# Mutating a helical minibinder against a mannitol-specific enzyme IIA

The starting design is a 73-residue minibinder that lays two helices against its target, the mannitol-specific phosphotransferase enzyme IIA component from Actinomycetes.

Target sequence: MSEILSRDLIIASGTASTKEDAIREAGGLLVRAGAVSEEYVDAMVEREHTVSTFMGNHLAIPHGTNEAKEKIAHSAISLVRYANPIDWGDGNPVRIVAGIAGVNNEHLTILSKIAIIFSDEDEAQKLLDAPDADGIYHILEGVNAE

Starting design: SDDEAEEKLIKALKNFMKKVEKKHGKNKKAVKRVLRVLKFLKREVKVDGPDSEQVQQELKKFIKKLEKMLKKL

Modelled complex:
């Protein structure tokens, strides 16, 4: 079974400064890994407008619409950390953007694992303070072990 | 399979709730964050996941439990 999160899917210092650009940066990692098409990234942006994916503790978890699920080749998570908070709307600061693609109803399990980790303030802070992408990967590798 | 993914989700949620009660049961801010997560997941299951009665019931059960805990805090 292939890992849903790998080192190649993590950017420790993202460059986007707006919500849409951050979603596209995280989605771009999924495209480069071969997990999704560009159309899925467009769907991720569209989905965010319906109901925000802000989860608290600086986390957003953009993912595509039901219609875009056929554009997913395999399950994957991307993660981009930002040095400066991005305004996710309503005064909600985001520094971690986790892009989610899931096949065969794996979507909700993947979303749940990430959201659960970030519900713990201590774990969220460890990700924000991690020195680099390898540090981020090691904090999140428990997602692959469950 | 859909059944396998559903079982994994339910197991993860049960383990998560045990940890929350043990580690964060006295922390009002932490309970509020967990409640937000569970409400988000309940919405996502309805919109984007398998429409499983079992998953919905587990989420509803945990949400009610956290709401009770929050009232005591």
């Amino acid at each position: 079974m292939s890992e849903i999160l790998s080192r190649d899917l993590i950017i420790a210092s993202g460059t986007a400064s707006t919500k849409e650009d951050a979603i596209r940066e995280a989605g771009g990692l999924l495209v480069r890994a071969g997990a999704v098409s560009e159309e899925y990234v467009d769907a991720m942006v569209e989905r965010e407008h319906t109901v925000s994916t802000f989860m608290g503790n600086h986390l957003a978890i953009p993912h595509g619409t039901n219609e875009a699920k056929e554009k997913i080749a395999h399950s994957a998570i991307s993660l981009v950390r930002y040095a400066n908070p991005i305004d996710w709307g309503d005064g909600n600061p985001v520094r971690i953007v986790a892009g989610i693609a899931g096949v065969n109803n794996e979507h909700l399990t993947i979303l749940s694992k990430i959201a659960i980790i970030f519900s713990d303030e201590d774990e969220a802070q460890k990700l924000l303070d991690a020195p680099d992408a390898d540090g981020i990967y090691h904090i999140l590798e428990g997602v692959n072990a469950e | 399979s859909d059944d396998e993914a559903e079982e994994k989700l339910i197991k993860a949620l049960k383990n998560f709730m045990k940890k929350v009660e043990k580690k964060h049961g006295k922390n009002k801010k932490a309970v509020k964050r967990v409640l937000r997560v569970l409400k988000f997941l309940k919405r996502e299951v309805k919109v984007d996941g398998p429409d499983s009665e079992q998953v919905q019931q587990e989420l509803k059960k945990f949400i009610k439990k956290l709401e009770k805990m929050l009232k005591k805090l």

All structures and binding effects here are predicted rather than measured, and may be mistaken.

Binder helix 2 supplies most of the interface. Its V37 and F40 meet a hydrophobic patch around target M55, while E44 and D48 form salt bridges with target R47 and K69, respectively. Helix 1 runs alongside, resting F16 against target I116 and S119. Each variant is compared with the parent sequence, meaning the best design so far.

## V45->F/D48->H

In helix 2, V45 rests against target L108, while D48 pairs with target K69 and hydrogen-bonds to target H107. The prediction for V45->F/D48->H is a probably neutral change.

F45 keeps the leucine contact, and H48 hydrogen-bonds to target R47 and, through a backbone interaction, K69. These bonds may offset the lost salt bridge.

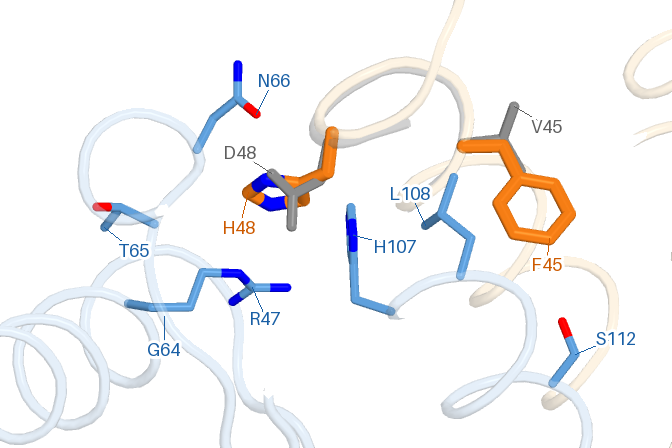
D48->H and V45->F near target R47, H107 and L108, with old side chains gray, new ones orange and target residues blue. Only one of the repeated predictions is pictured each time, with dashes for its possible hydrogen bonds; the text follows the consensus of the predictions, so the two can differ.

## V34->I/F40->K

Binder V34 grazes target S119, and F40 covers target M55, I61 and H63. Bearing V34->I/F40->K, the binder is predicted to bind with unchanged strength.

I34 remains peripheral, and K40 retains only target M55. The hydrocarbon stem of lysine may partly substitute for the ring.

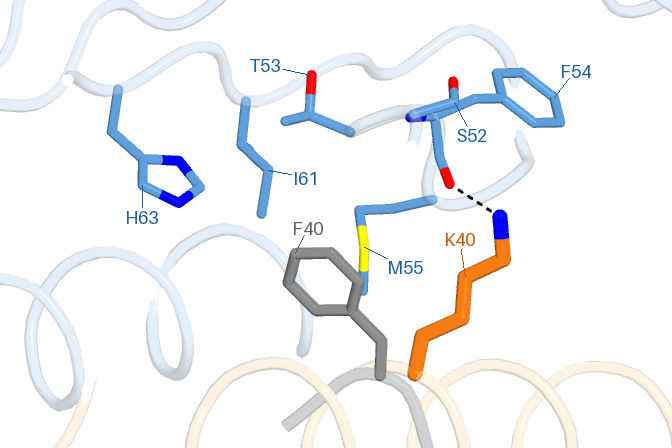
F40->K beside target M55, I61 and H63.

## R33->Q/V37->F

In helix 2, R33 forms a salt bridge with target E121, and V37 meets target M55 and A115. In the R33->Q/V37->F variant, modelled binding is about as strong as in the parent sequence.

The binder shifts, with Q33 against target M55 and G56 and F37 keeping the valine's partners. Gains and losses elsewhere appear to cancel.

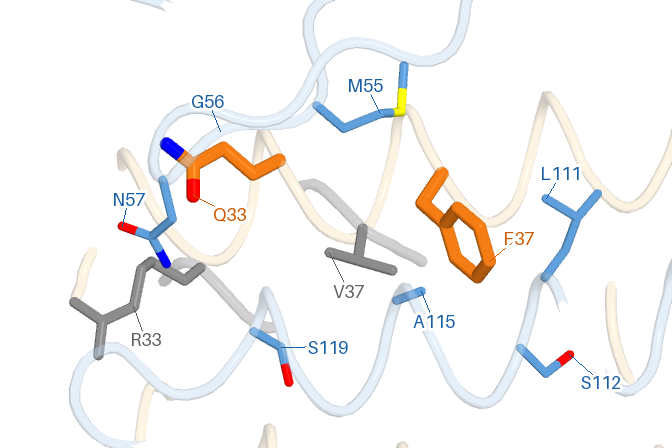
V37->F and R33->Q near target M55, G56 and A115.

## H24->R/V37->R

H24 in helix 1 lightly touches target D120, while V37 sits against target M55 and A115. By prediction, H24->R/V37->R probably makes a worse binder.

No reliable bound arrangement emerges, so the new contacts are unknown. Burying a charge in the hydrophobic patch is a plausible cause, although neither mutation is tested alone.

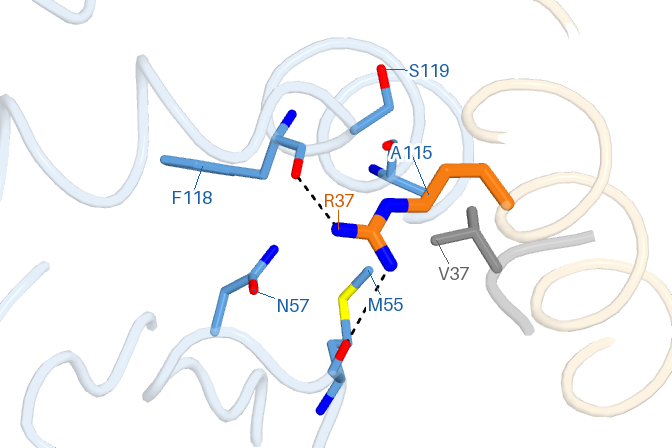
V37->R with target M55, A115 and S119.

## R33->M/D48->A

Binder R33 and D48 form salt bridges with target E121 and K69, respectively. With R33->M/D48->A, the binder is expected to hold the target about as firmly as before.

M33 lies against target M55, G56, N57, F118 and S119, whereas A48 only skims target L108. Binder K29 takes over the bridge to target E121, which together with the new packing may compensate.

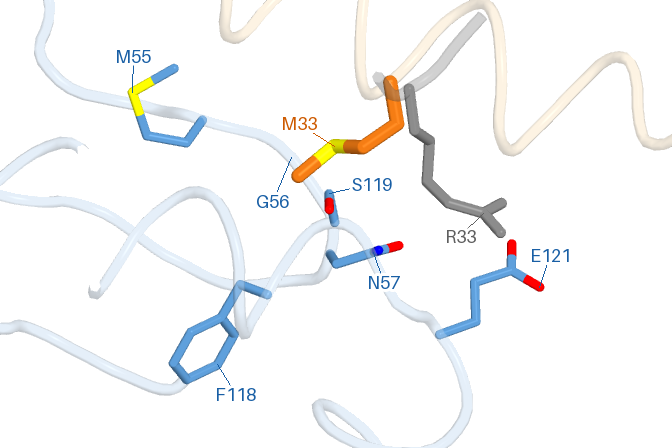
R33->M among target M55, N57, F118 and S119.

## L9->F/V37->F

L9 in helix 1 brushes target L108, T109 and S112, and V37 contacts target M55 and A115. In the L9->F/V37->F variant, predicted affinity matches that of the parent sequence.

F9 settles against target L108, and F37 additionally reaches target L111 and S112. Binder L41 loses target S112, so the larger rings may mostly redistribute packing.

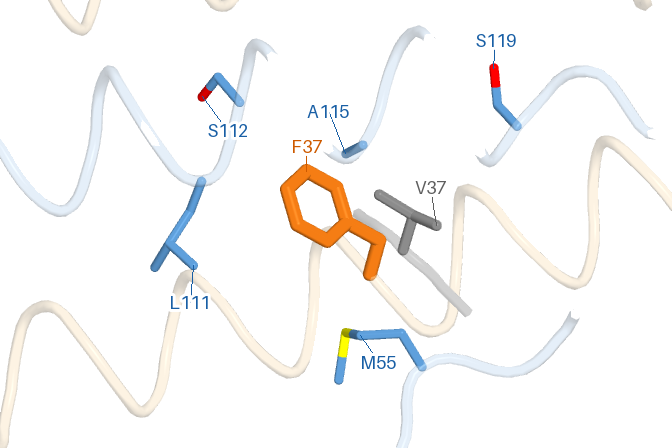
V37->F near target M55, L111, S112 and A115.

## L9->F/F40->M

Binder L9 lies loosely beside target L108, while F40 spans target M55, I61 and H63. L9->F/F40->M is computed to be roughly neutral.

F9 again engages target L108, and M40 keeps target M55 and I61. Flexible, nonpolar methionine seems an adequate replacement for the ring here.

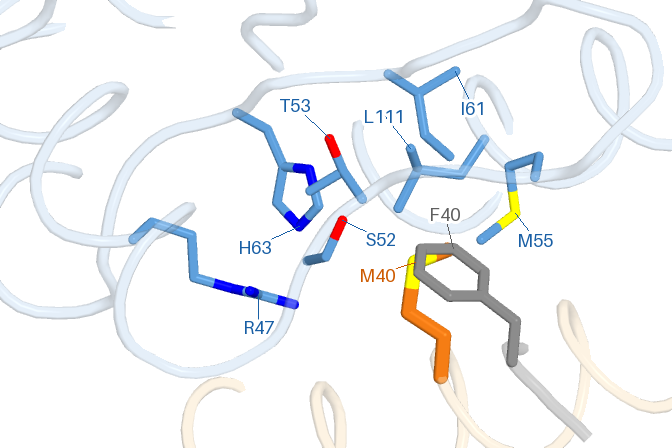
F40->M beside target M55, I61 and H63.

## R36->K/D48->A

In helix 2, R36 leans on target F54, and D48 engages target K69 and H107. Carrying R36->K/D48->A, the binder has essentially unchanged predicted affinity.

K36 scarcely reaches the target, and A48 makes a backbone hydrogen bond with target N66. New helix 1 contacts, including a salt bridge from K8 to target E106, may balance the losses.

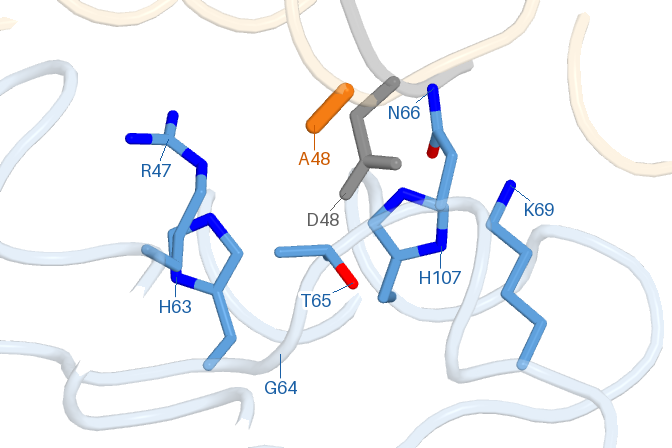
D48->A near target N66, K69 and H107.

## D2->E/A5->G

Early in helix 1, D2 hydrogen-bonds to target N105, and A5 skims target N105 and T109. In the D2->E/A5->G variant, computed binding is as strong as in the parent sequence.

E2 loses the hydrogen bond, and G5 just reaches target T109. This end of the helix probably contributes little.

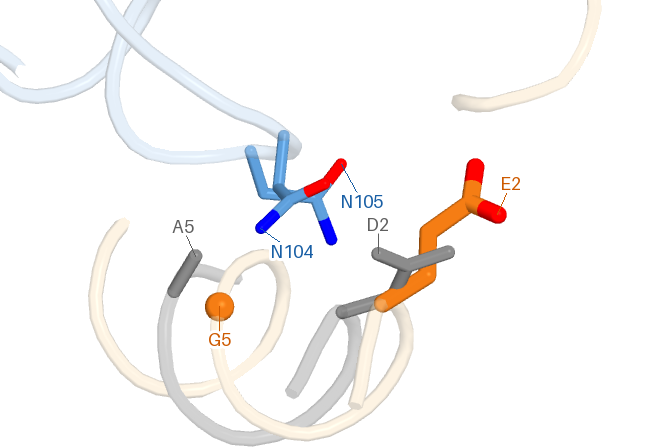
D2->E and A5->G beside target N104 and N105.

## F16->M/F40->V

Binder F16 contacts target I116 and S119, and F40 contacts target M55, I61 and H63. F16->M/F40->V is probably neutral for modelled binding.

M16 keeps only target I116, and V40 only target M55. The contacts do not explain why losing both rings costs so little.

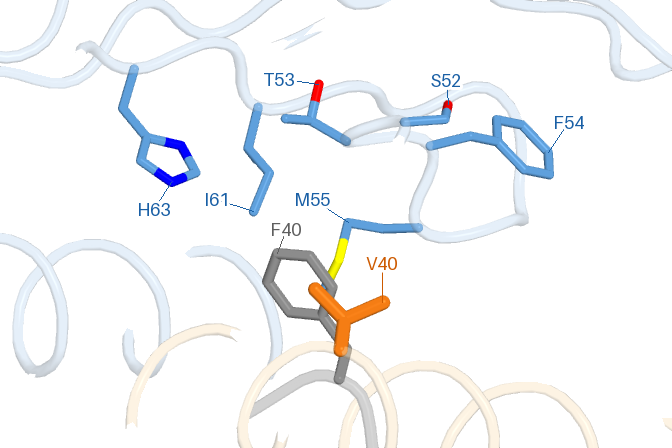
F40->V with target M55, I61 and H63.

## L9->Q/K29->Y

Binder L9 sits lightly by target L108, T109 and S112, and K29 in helix 2 grazes target E121. Bearing L9->Q/K29->Y, the binder is expected to bind with much the same strength.

Q9 hydrogen-bonds to the backbone of target N105, while Y29 finds no lasting partner. Packing lost elsewhere may cancel any benefit.

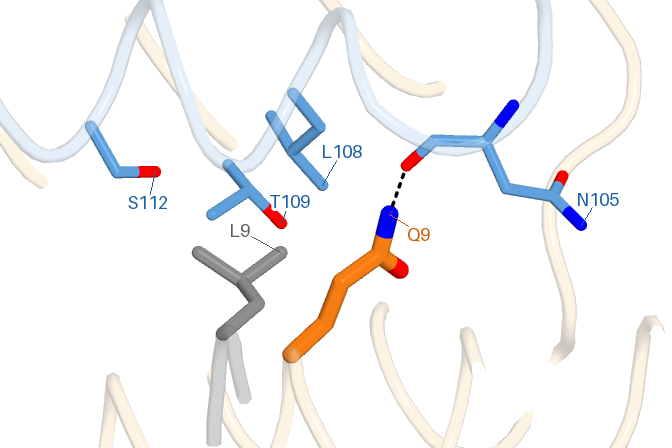
L9->Q near target N105, L108 and T109.

## L9->S/F16->I

In helix 1, L9 is only loosely engaged near target L108, and F16 rests on target I116 and S119. In the L9->S/F16->I variant, predicted binding stays level with the parent sequence.

S9 remains marginal, while I16 meets target S112 and I116. Like methionine, isoleucine may suffice because it preserves nonpolar contact with target I116.

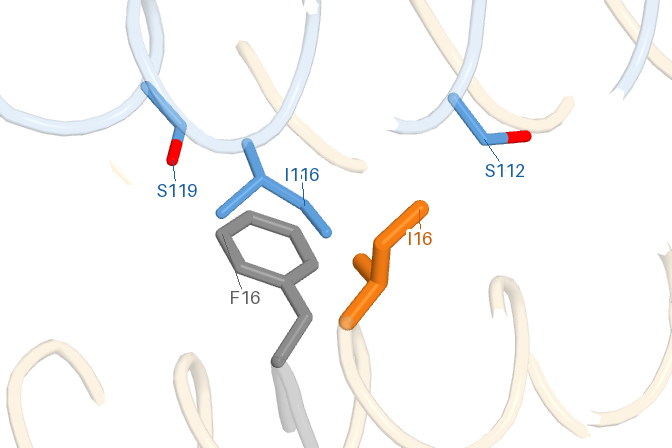
F16->I beside target S112, I116 and S119.

## R36->I/L41->Q

In helix 2, R36 lies against target F54 and L41 against target S112. The expected effect of R36->I/L41->Q is close to neutral.

Both new side chains make only glancing contact, and the binder repositions. Fresh packing, including binder F16 on target S112, may make up the difference. The starting design is still the parent sequence.

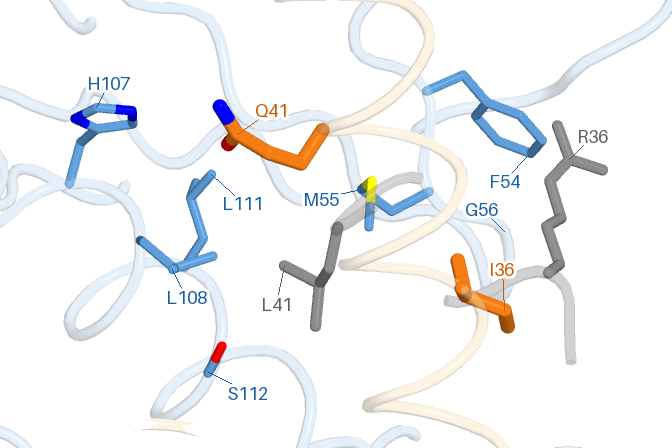
L41->Q and R36->I with target F54, M55, L108 and S112.

## A12->L/H24->W

In helix 1, A12 hardly reaches target I116, and H24 only brushes target D120. Bearing A12->L/H24->W, the binder is predicted to bind the target far more strongly.

L12 fits against target S112, K113 and I116, and W24 lies against target D120. Binder L9 also closes onto target L108, and V37 onto target S119. The larger side chains probably fill underused space along helix 1, though their separate contributions are unknown. Both mutations are carried forward into the new parent sequence.

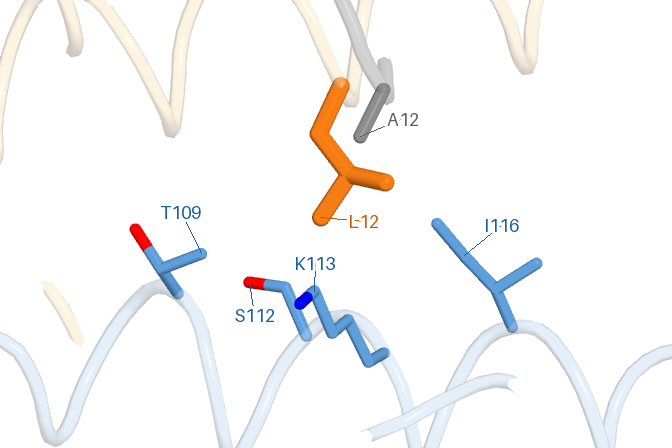
A12->L among target S112, K113 and I116.

## R33->M/P50->F

Binder R33 now hydrogen-bonds to the backbone of target S119 and pairs with target E121, while P50, in a binder loop, touches target N105. In the R33->M/P50->F variant, modelled binding is stronger than in the parent sequence.

M33 contacts target N57 and S119, and F50 spans target N105 and L108. Added nonpolar burial at both ends of helix 2 may be responsible. R33->M was earlier part of a neutral pair, but the different background prevents crediting F50 alone. Both mutations join the parent sequence.

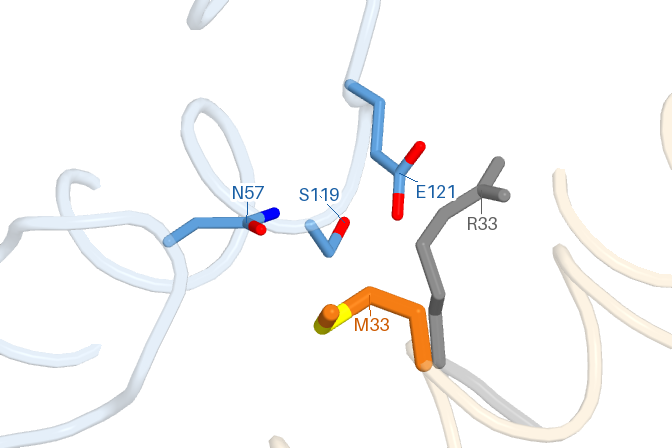
R33->M near target N57, S119 and E121.

## F40->V/L41->I

Binder F40 now nestles among target T53, F54, M55, I61 and L111, and L41 meets target S112. F40->V/L41->I probably gives a far worse binder, according to the prediction.

V40 retains only target M55, while I41 keeps target S112. Loss of the ring's broad packing is the likeliest reason. F40->V was tolerated alongside F16->M in the starting design, so its cost apparently depends on the surrounding sequence.

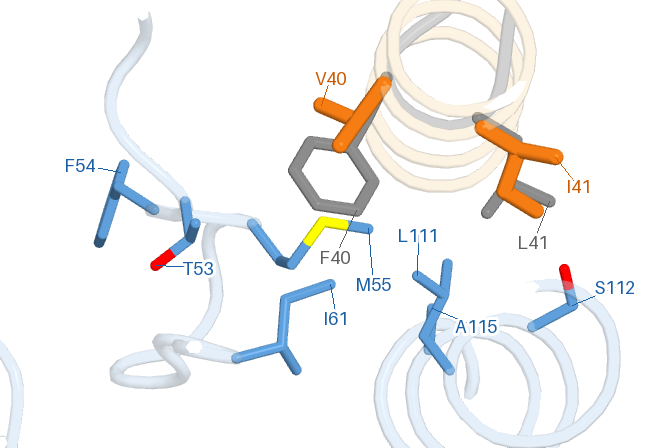
F40->V and L41->I with target F54, M55, I61, L111 and S112.

## S1->L/R43->H

The binder's terminal S1 grazes target N104, and R43 in helix 2 lies along target V51. With S1->L/R43->H, the binder is expected to bind less strongly.

L1 contacts target N105, and H43 still meets target V51. However, binder F40 loses target F54 and L111, and V37 loses target S119. Loosened central packing may explain the decline, which cannot be assigned to either mutation.

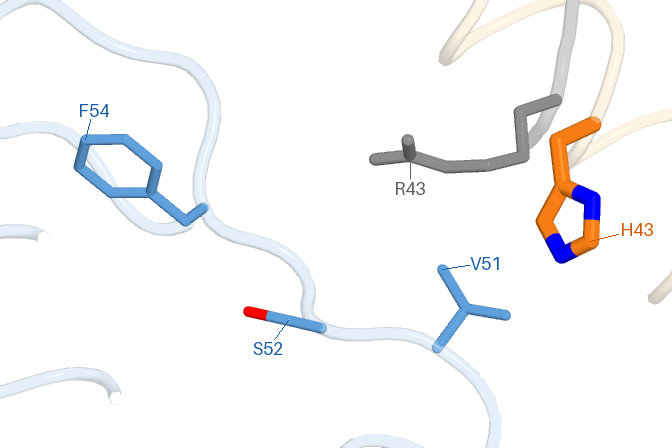
R43->H beside target V51, S52 and F54.

## L41->I/V47->M

In helix 2, L41 touches target S112 and V47 touches target V51. In the L41->I/V47->M variant, computed affinity is about that of the parent sequence.

I41 keeps its partner, and M47 adds target R47 and T50, plus a backbone hydrogen bond with target N66. Binder D48 trades target R47 and H63 for H107, perhaps offsetting that gain. Tolerance of I41 here also points toward F40->V as the costly half of the earlier pair.

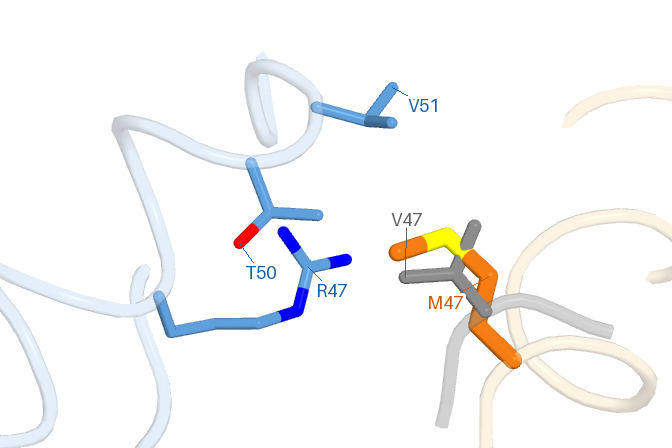
V47->M near target R47, T50 and V51.

## R36->K/L38->F

In helix 2, R36 hydrogen-bonds to the backbone of target M55, whereas L38 has no consistent target partner. R36->K/L38->F is predicted to be a neutral change.

Neither K36 nor F38 makes lasting contact with the target, suggesting that the arginine's hydrogen bond is dispensable.

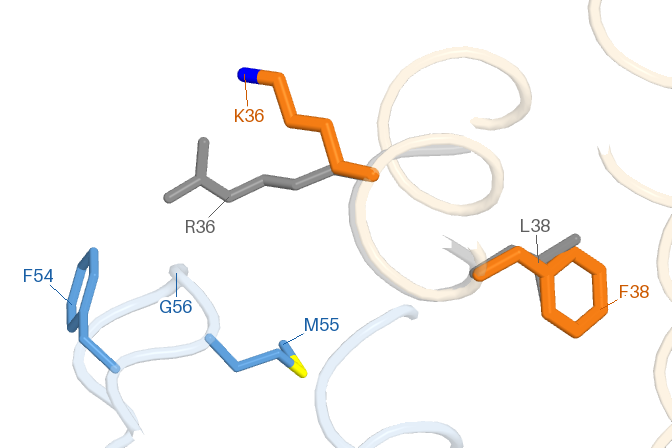
R36->K and L38->F with target F54, M55 and G56.

## A12->L/H24->W/R33->M/P50->F

The best design overall carries these four mutations and is predicted to bind far more strongly than the starting design, with a confidently modelled interface.

Final design: SDDEAEEKLIKLLKNFMKKVEKKWGKNKKAVKMVLRVLKFLKREVKVDGFDSEQVQQELKKFIKKLEKMLKKL

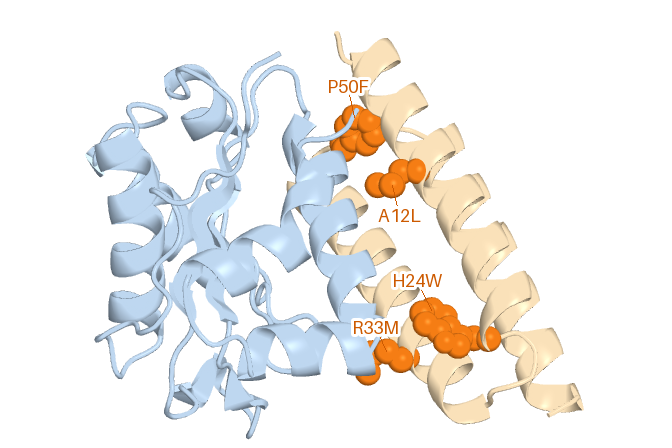
The final complex, with the target pale blue, the binder pale orange and the side chains changed from the start as orange spheres.

## What the target wants from a binder

The predictions favor a hydrophobic center on helix 2. Binder position 37 suits a nonpolar side chain, valine or phenylalanine, facing target M55 and A115. In the final design, position 40 appears to need a large one, such as phenylalanine, to reach target F54, I61 and L111. Nearby, acidic E44 and D48 engage target R47 and H63, although D48 was replaceable in the starting design.

The predicted gains come from extending packing outward, in pairs. Binder L12 and W24 cover the target from S112 to D120, while M33 reaches target N57 and S119 and F50 reaches target N105 and L108. Binder positions 2, 9 and 36 appear permissive.

The combinations to avoid are arginines at binder positions 24 and 37, valine at 40 with isoleucine at 41, and leucine at 1 with histidine at 43. Each lowers predicted binding, plausibly by putting charge into the hydrophobic center or loosening its fit.